# Designing a minibinder for archaeal ribonuclease P protein component 4

A lone aspartate, set in a loop, is the only acidic residue in this site on archaeal ribonuclease P protein component 4. The rest is helical, with arginines and lysines among hydrophobic side chains.

Target sequence: MVFKKRSRGKKKTWQVEIAKERMHILFDQADRRFKTDPDLSDRYMEIAKKISTKLNVPIPRELKRRFCRNCGAYLVYGANARQRVNSEKKYVIMTCLRCSQKKRIPYVAEKKRARKEKED

Starting binder, 65 residues: SVVERVLREAPEYLRRSGDKPEAILVLADMLAEALEAADGGEDDDEEARRLTRAFERFLDRIMRD

A model of the two together, with the target as the first chain:
């Protein structure tokens, strides 16, 4: 018997927000574990991807910058990832040092988002 | 401990309610709670590894559909 109960709109909205909050917690835990067990941090990234896939909720853009989509590594600037700024073209290049994959992140192409401040 | 409680409760939840659409959210919440409880403990890496391994299996069961 397939359960086809669905709350009209209610499950979609609050489920999306909860899913995003749980992904944030997993990324925070990955950051805390990186120094002692980076393989565990990578596994948290896999779990977050499973949540995103099962619920069809995209991983927030801010969090997508924190793992390598090519090799799955949790990325920590200054440890296993390099960040270079191209101020002339207004983007940042993030390089995963494990697999050498590069990702360009524009930083002035759109208005700055209301996220955690740099002072945070 | 919270870690042992969650490891005991998650499979029971799956047995009762694993086919519900919200099951993955409940498991994610249990995992997040247990990981936060393990953080900073004496064997926190080992407990976190145990939790992660168990929850990968739990998630795989509900993802198989």
């Amino acid at each position: 018997m397939v359960f086809k109960k669905r709350s009209r709109g209610k499950k979609k909205t609050w489920q999306v927000e909860i899913a995003k909050e749980r992904m944030h917690i997993l990324f925070d835990q990955a950051d805390r574990r990186f120094k002692t067990d980076p393989d565990l941090s990578d596994r948290y990234m896999e779990i977050a991807k499973k949540i995103s896939t099962k619920l069809n909720v995209p991983i927030p853009r801010e969090l997508k910058r924190r793992f390598c989509r090519n090799c799955g590594a949790y990325l920590v600037y200054g440890a296993n990832a390099r960040q270079r700024v191209n101020s002339e073209k207004k983007y940042v290049i993030m390089t995963c040092l494990r697999c050498s994959q590069k990702k360009r992140i524009p930083y002035v192409a759109e208005k700055k988002r209301a996220r955690k401040e740099k002072e945070d | 401990s919270v870690v042992e409680r969650v490891l005991r409760e998650a499979p029971e939840y799956l047995r009762r309610s694993g086919d519900k659409p919200e099951a993955i959210l409940v498991l994610a919440d249990m995992l997040a709670e247990a990981l936060e409880a393990a953080d900073g403990g004496e064997d926190d890496d080992e407990e976190a590894r145990r939790l992660t391994r168990a929850f990968e299996r739990f998630l795989d069961r509900i993802m198989r559909d």

The binder meets the target mainly through its second and third helices, and every replacement below is made in the binder. All structures and outcomes here are computed predictions, with no experimental confirmation.

## 1. Positions 25, 36 and 45

Changing leucine 25 to phenylalanine, glutamate 36 to leucine and aspartate 45 to glutamate puts this mutant far behind the start in the prediction. In helix 2, Leu25 originally nestles among the target's Gln15, Ile18, Ala19 and Leu55, while Glu36 makes only glancing contact. In helix 3, Asp45 pairs with target Arg33 and hydrogen-bonds to target Thr36. The mutant cannot be placed reliably, so the cause is unclear, and the start is kept.

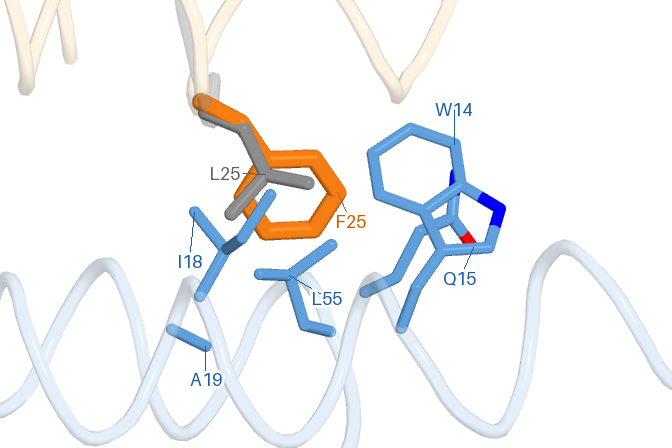
Leucine 25 to phenylalanine, overlaid on the earlier pose, with the old side chain gray, the new one orange and target Trp14, Gln15, Ile18, Ala19 and Leu55 blue. The close-ups each come from a single predicted structure, whose polar contacts are dashed; the discussion ignores those that don't recur across predictions.

## 2. Positions 48, 53 and 65

With alanine 48 to proline, arginine 53 to threonine and aspartate 65 to glutamine, predicted binding is stronger. In helix 3, Pro48 rests against target Arg33, which alanine only grazed, and Thr53 hydrogen-bonds to target Arg43, where arginine had no lasting partner. The terminal Gln65 brushes target Lys54. Elsewhere, binder Asp44 loses its salt bridge to target Arg33, and binder Asp45 nears the like-charged target Asp37. Removing a positive charge near an arginine may help, but no replacement is isolated. All three are carried forward.

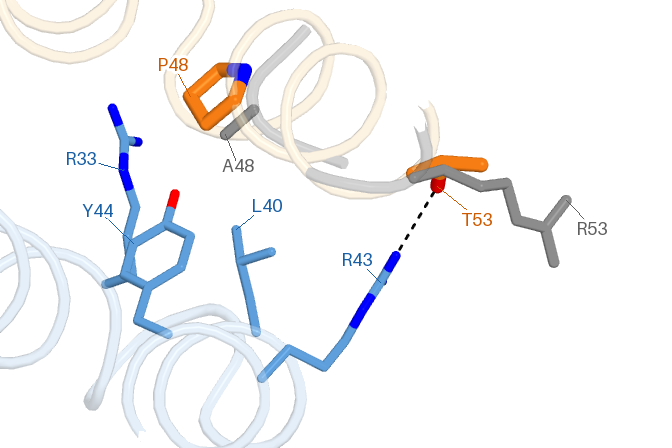
Alanine 48 to proline and arginine 53 to threonine, with target Arg33, Leu40, Arg43 and Tyr44.

## 3. Position 49

Arginine 49 to serine comes out far behind the best design so far in the prediction. This helix 3 arginine forms a salt bridge with the target's lone aspartate, Asp37, and the mutant has no dependable placement. Serine is short and neutral, so it probably removes an anchor.

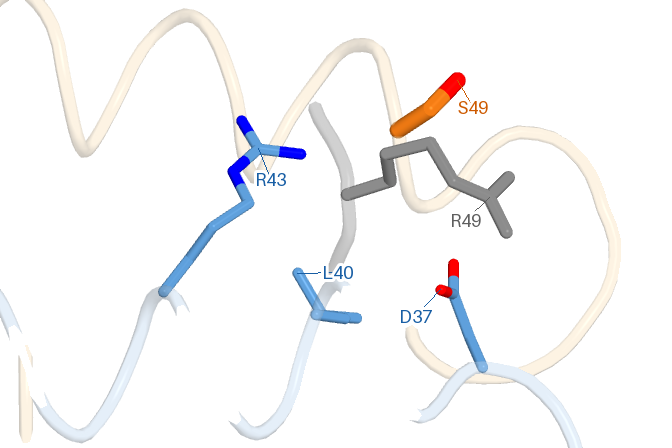
Arginine 49 to serine, overlaid on the earlier pose, with target Asp37, Leu40 and Arg43.

## 4. Position 29

Aspartate 29 to threonine weakens predicted binding. This helix 2 position still lies against target Arg22, but its salt bridge becomes a hydrogen bond. Binder Leu25 also loses target Leu55, while binder Phe55 and Leu59 gain contacts with target Ile47 and Lys50, respectively. Those gains apparently fall short, and aspartate stays.

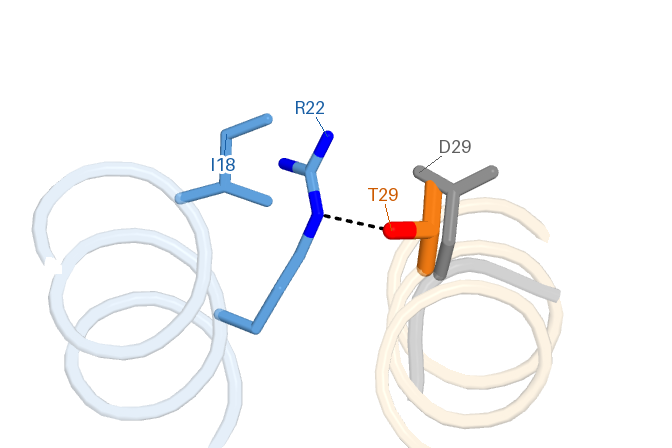
Aspartate 29 to threonine, with target Ile18 and Arg22.

## 5. Position 36

Glutamate 36 to glutamine comes out far ahead in the prediction. Both side chains lean from helix 2 onto target Ile25, so the contacts do not explain the gain. A neutral amide may be easier to hold against a hydrophobic residue than a charged carboxylate. This mutant becomes the best design so far.

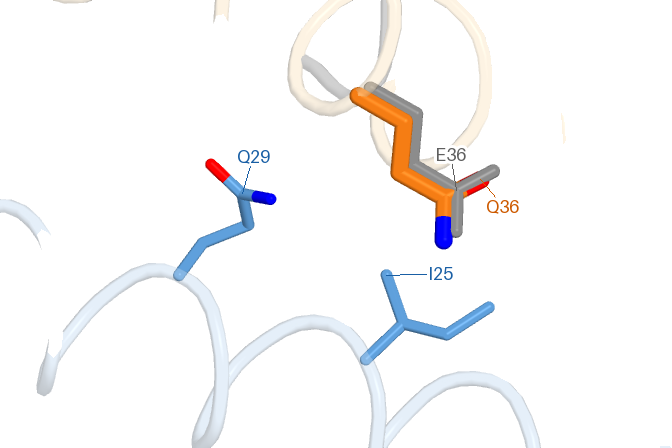
Glutamate 36 to glutamine, with target Ile25 and Gln29.

## 6. Positions 25, 42 and 60

Together, leucine 25 to methionine, glutamate 42 to alanine and aspartate 60 to asparagine make predicted binding much weaker. Met25 keeps target Leu55 but gives up target Gln15, Ile18 and Ala19. In the loop, Ala42 loses a faint contact with target Arg33, and in helix 3, Asn60 reduces the salt bridge with target Lys50 to a hydrogen bond. Binder Ile24 and Asp44 also lose contacts with target Ile51 and Arg33, respectively. Lost packing and lost charge could both contribute, and nothing is kept.

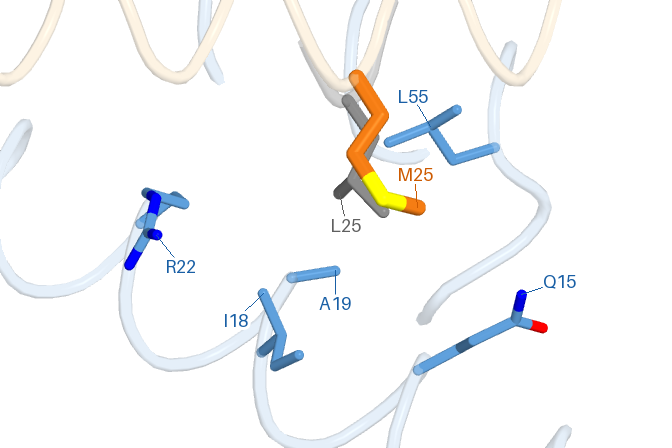
Leucine 25 to methionine, with target Gln15, Ile18, Ala19, Arg22 and Leu55.

## 7. Position 53

Threonine 53 to aspartate leaves predicted binding about the same. The hydrogen bond to target Arg43 becomes a salt bridge, which may add little because binder Glu56 already pairs with that arginine. Threonine is retained.

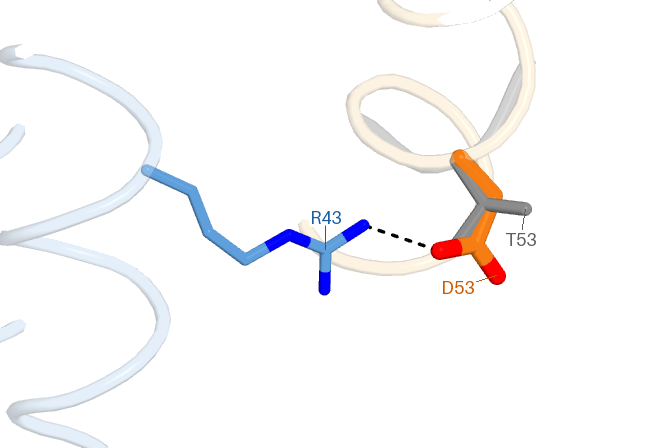
Threonine 53 to aspartate, with target Arg43.

## 8. Position 59

The leucine 59 to alanine mutant falls far behind in the prediction. Leucine reaches from helix 3 to target Ile47, whereas alanine only skims target Lys50. Binder Ile62 gains a backbone hydrogen bond to target Lys54, and binder Met63 meets target Thr53, but these apparently cannot replace the lost hydrophobic packing. Leucine stays.

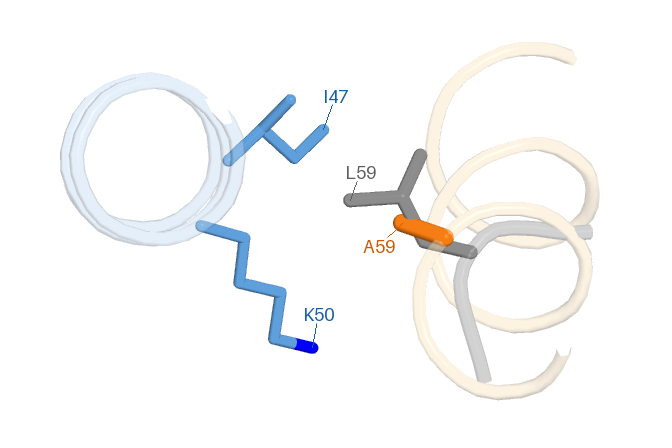
Leucine 59 to alanine, with target Ile47 and Lys50.

## 9. Position 24

Predicted binding is weaker with isoleucine 24 to leucine. Either side chain at this helix 2 position touches target Ile51, Lys54 and Leu55, but with leucine, binder Ala28 loses target Ile51. Moving the side chain's branch point may change how the helix settles, and the replacement is dropped.

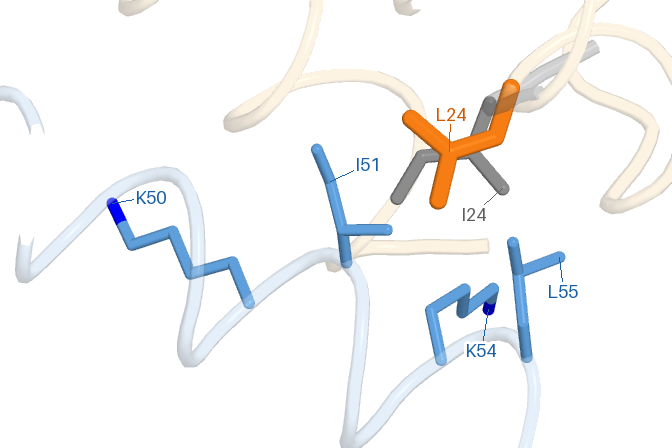
Isoleucine 24 to leucine, with target Lys50, Ile51, Lys54 and Leu55.

## 10. Positions 32, 36 and 62

Combining alanine 32 to valine, glutamine 36 to tyrosine and isoleucine 62 to tyrosine leaves the mutant far behind in the prediction. Beforehand, Ala32 and Gln36 in helix 2 both sit against target Ile25, and Ile62 in helix 3 grazes target Lys54. Afterward, no convincing complex emerges. Every replacement adds bulk, so crowding is plausible, though its location is unknown.

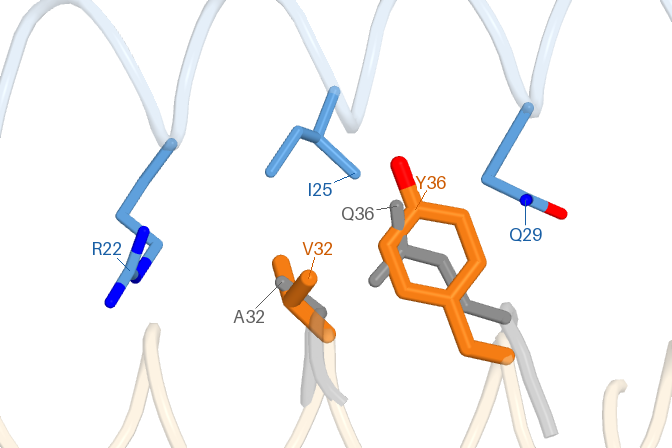
Alanine 32 to valine and glutamine 36 to tyrosine, with target Arg22, Ile25 and Gln29.

## 11. Position 29

Aspartate 29 to threonine, now in a binder carrying Gln36, makes predicted binding much weaker. The salt bridge to target Arg22 again becomes a hydrogen bond, and binder Phe55 again gains target Ile47. This time binder Ile24 and Ala28 both lose target Ile51, which may explain the larger setback.

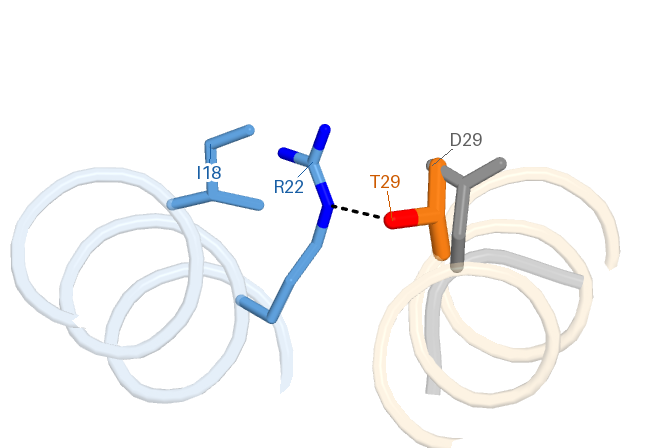
Aspartate 29 to threonine, beside target Ile18 and Arg22.

## 12. Positions 25, 49 and 56

A mutant with leucine 25 to phenylalanine, arginine 49 to lysine and glutamate 56 to tyrosine comes out far behind in the prediction. The replacements involve Leu25's packing around target Ile18 and two helix 3 salt bridges, from Arg49 to target Asp37 and from Glu56 to target Arg43. Lysine preserves the charge and tyrosine does not, but without a trustworthy pose or separate tests, none can be blamed alone.

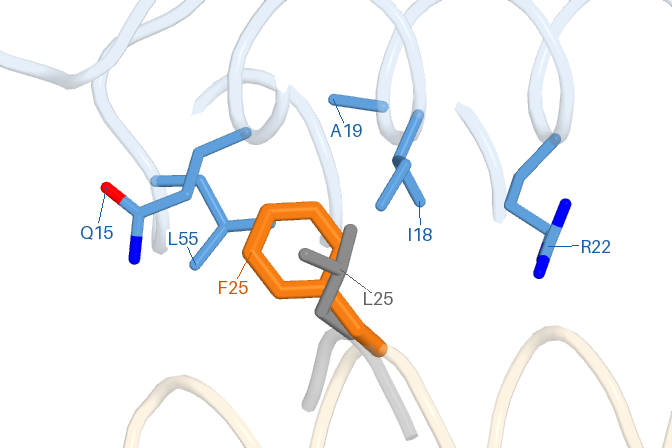
Leucine 25 to phenylalanine, with target Gln15, Ile18, Ala19, Arg22 and Leu55.

## 13. Position 31

Leucine 31 to lysine greatly weakens predicted binding. Leu31 in helix 2 shares target Ile47 with binder Leu59, and the mutant finds no well-defined position on the target. Pressing a charge against this hydrophobic patch is probably costly, particularly on an already positive surface.

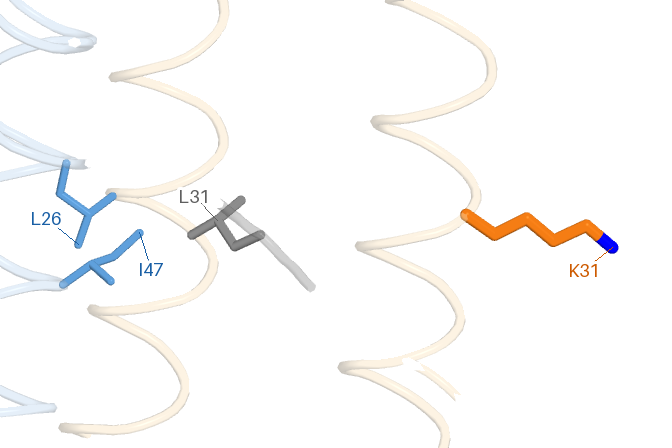
Leucine 31 to lysine, overlaid on the earlier pose, with target Leu26 and Ile47.

## 14. Position 24

Isoleucine 24 to methionine comes out ahead in the prediction. Methionine touches the same target residues, Ile51, Lys54 and Leu55, so the contacts alone give no reason. Its flexible, unbranched chain may fit them more comfortably than either isoleucine or leucine. Met24 joins the best design so far.

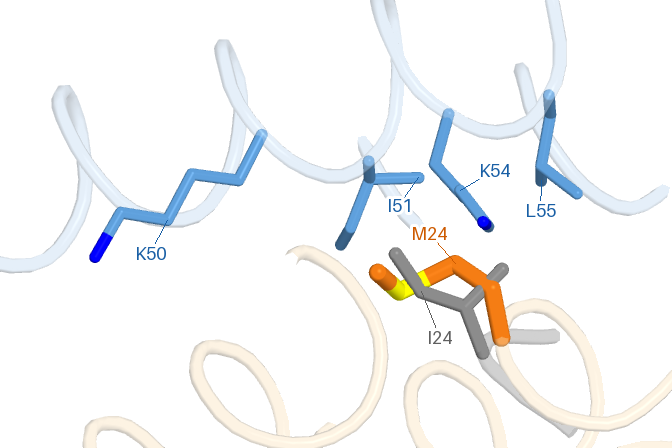
Isoleucine 24 to methionine, with target Lys50, Ile51, Lys54 and Leu55.

## 15. Position 43

With aspartate 43 to alanine, predicted binding is essentially unchanged. Neither side chain at this loop position holds a lasting contact with the target, which fits the outcome. Aspartate remains.

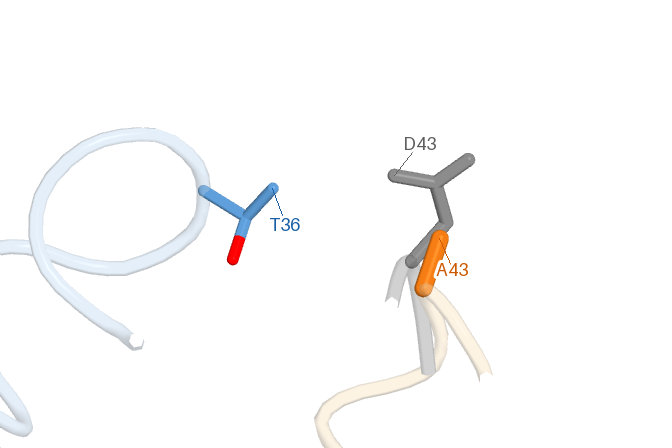
Aspartate 43 to alanine, with target Thr36.

## 16. Positions 20, 29 and 59

Lysine 20 to serine, aspartate 29 to threonine and leucine 59 to phenylalanine together come out about level in the prediction. Loop position 20 has no steady partner either way, Thr29 again trades the salt bridge with target Arg22 for a hydrogen bond, and Phe59 keeps the packing against target Ile47. Binder Ala28 gains target Arg22. Since Thr29 alone is unfavorable in earlier mutants, its companions or Met24 may offset its cost. None of the three is adopted.

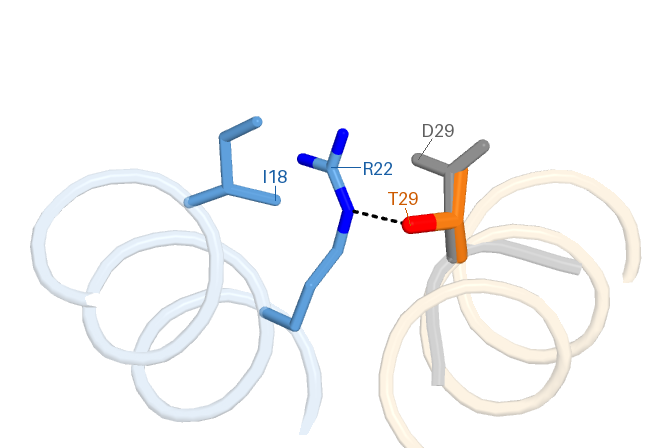
Aspartate 29 to threonine, near target Ile18 and Arg22.

## 17. Positions 29, 53 and 59

After aspartate 29 to lysine, threonine 53 to lysine and leucine 59 to tyrosine, predicted binding is much weaker. Lys29 puts a positive charge beside target Arg22 in place of a salt bridge, Lys53 loses the hydrogen bond to target Arg43, and Tyr59 leaves target Ile47 for target Lys50 and Lys54. Among other shifts, binder Asp60 loses its salt bridge to target Lys50. Repulsion and displaced packing probably both contribute.

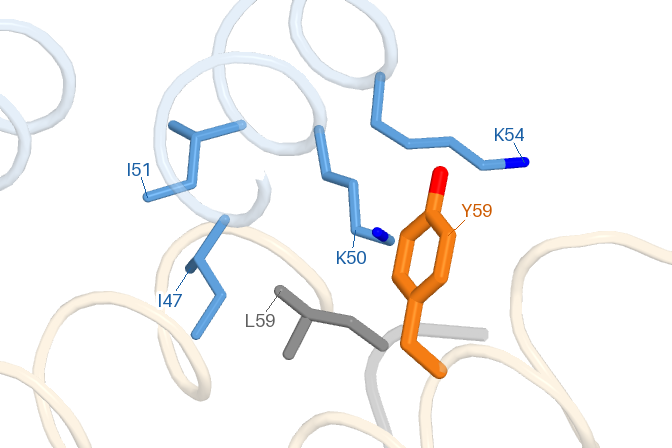
Leucine 59 to tyrosine, with target Ile47, Lys50, Ile51 and Lys54.

## The resulting design

The overall best is mutant 14, with predicted binding much stronger than the start's. It carries isoleucine 24 to methionine, glutamate 36 to glutamine, alanine 48 to proline, arginine 53 to threonine and aspartate 65 to glutamine.

Final sequence: SVVERVLREAPEYLRRSGDKPEAMLVLADMLAEALQAADGGEDDDEEPRRLTTAFERFLDRIMRQ

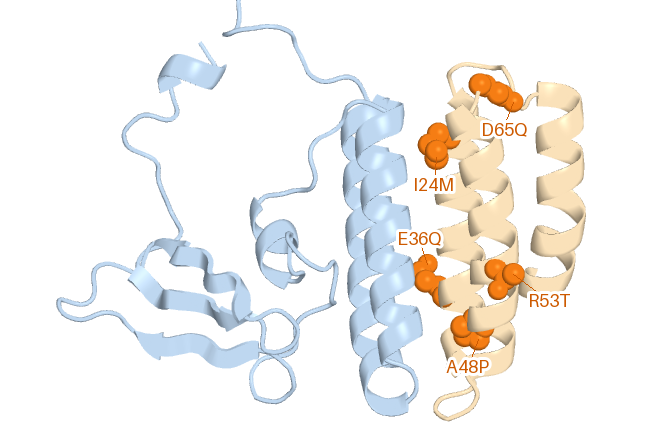
The whole final complex, with the target pale blue, the binder pale orange and side chains that differ from the start as orange spheres.

## What this target wants from a binder

The predictions favor a hydrophobic face bordered by complementary charges. Binder positions 31 and 59 want sizeable nonpolar side chains against target Ile47. Leucine serves at both, and phenylalanine at 59 is tolerated in one combination. At binder position 24, methionine leads isoleucine, which leads leucine. Beside target Ile25, neutral glutamine at binder position 36 is strongly preferred to glutamate. Binder Leu25 and Ala32 look worth keeping, although they are replaced only in combinations.

Among charged contacts, the predictions most clearly favor binder Arg49 opposite target Asp37, followed by binder Asp29 opposite target Arg22. The binder's Asp39, Asp45, Glu56 and Asp60 form further modelled salt bridges whose separate contributions are untested. Binder position 53 accepts threonine or aspartate against target Arg43.

The predictions disfavor shrinking or charging the side chains that cover target Ile47 and removing the partner of target Asp37. Less certainly, they also argue against adding bulk around target Ile18 and Ile25 or pointing lysines at the target's arginines.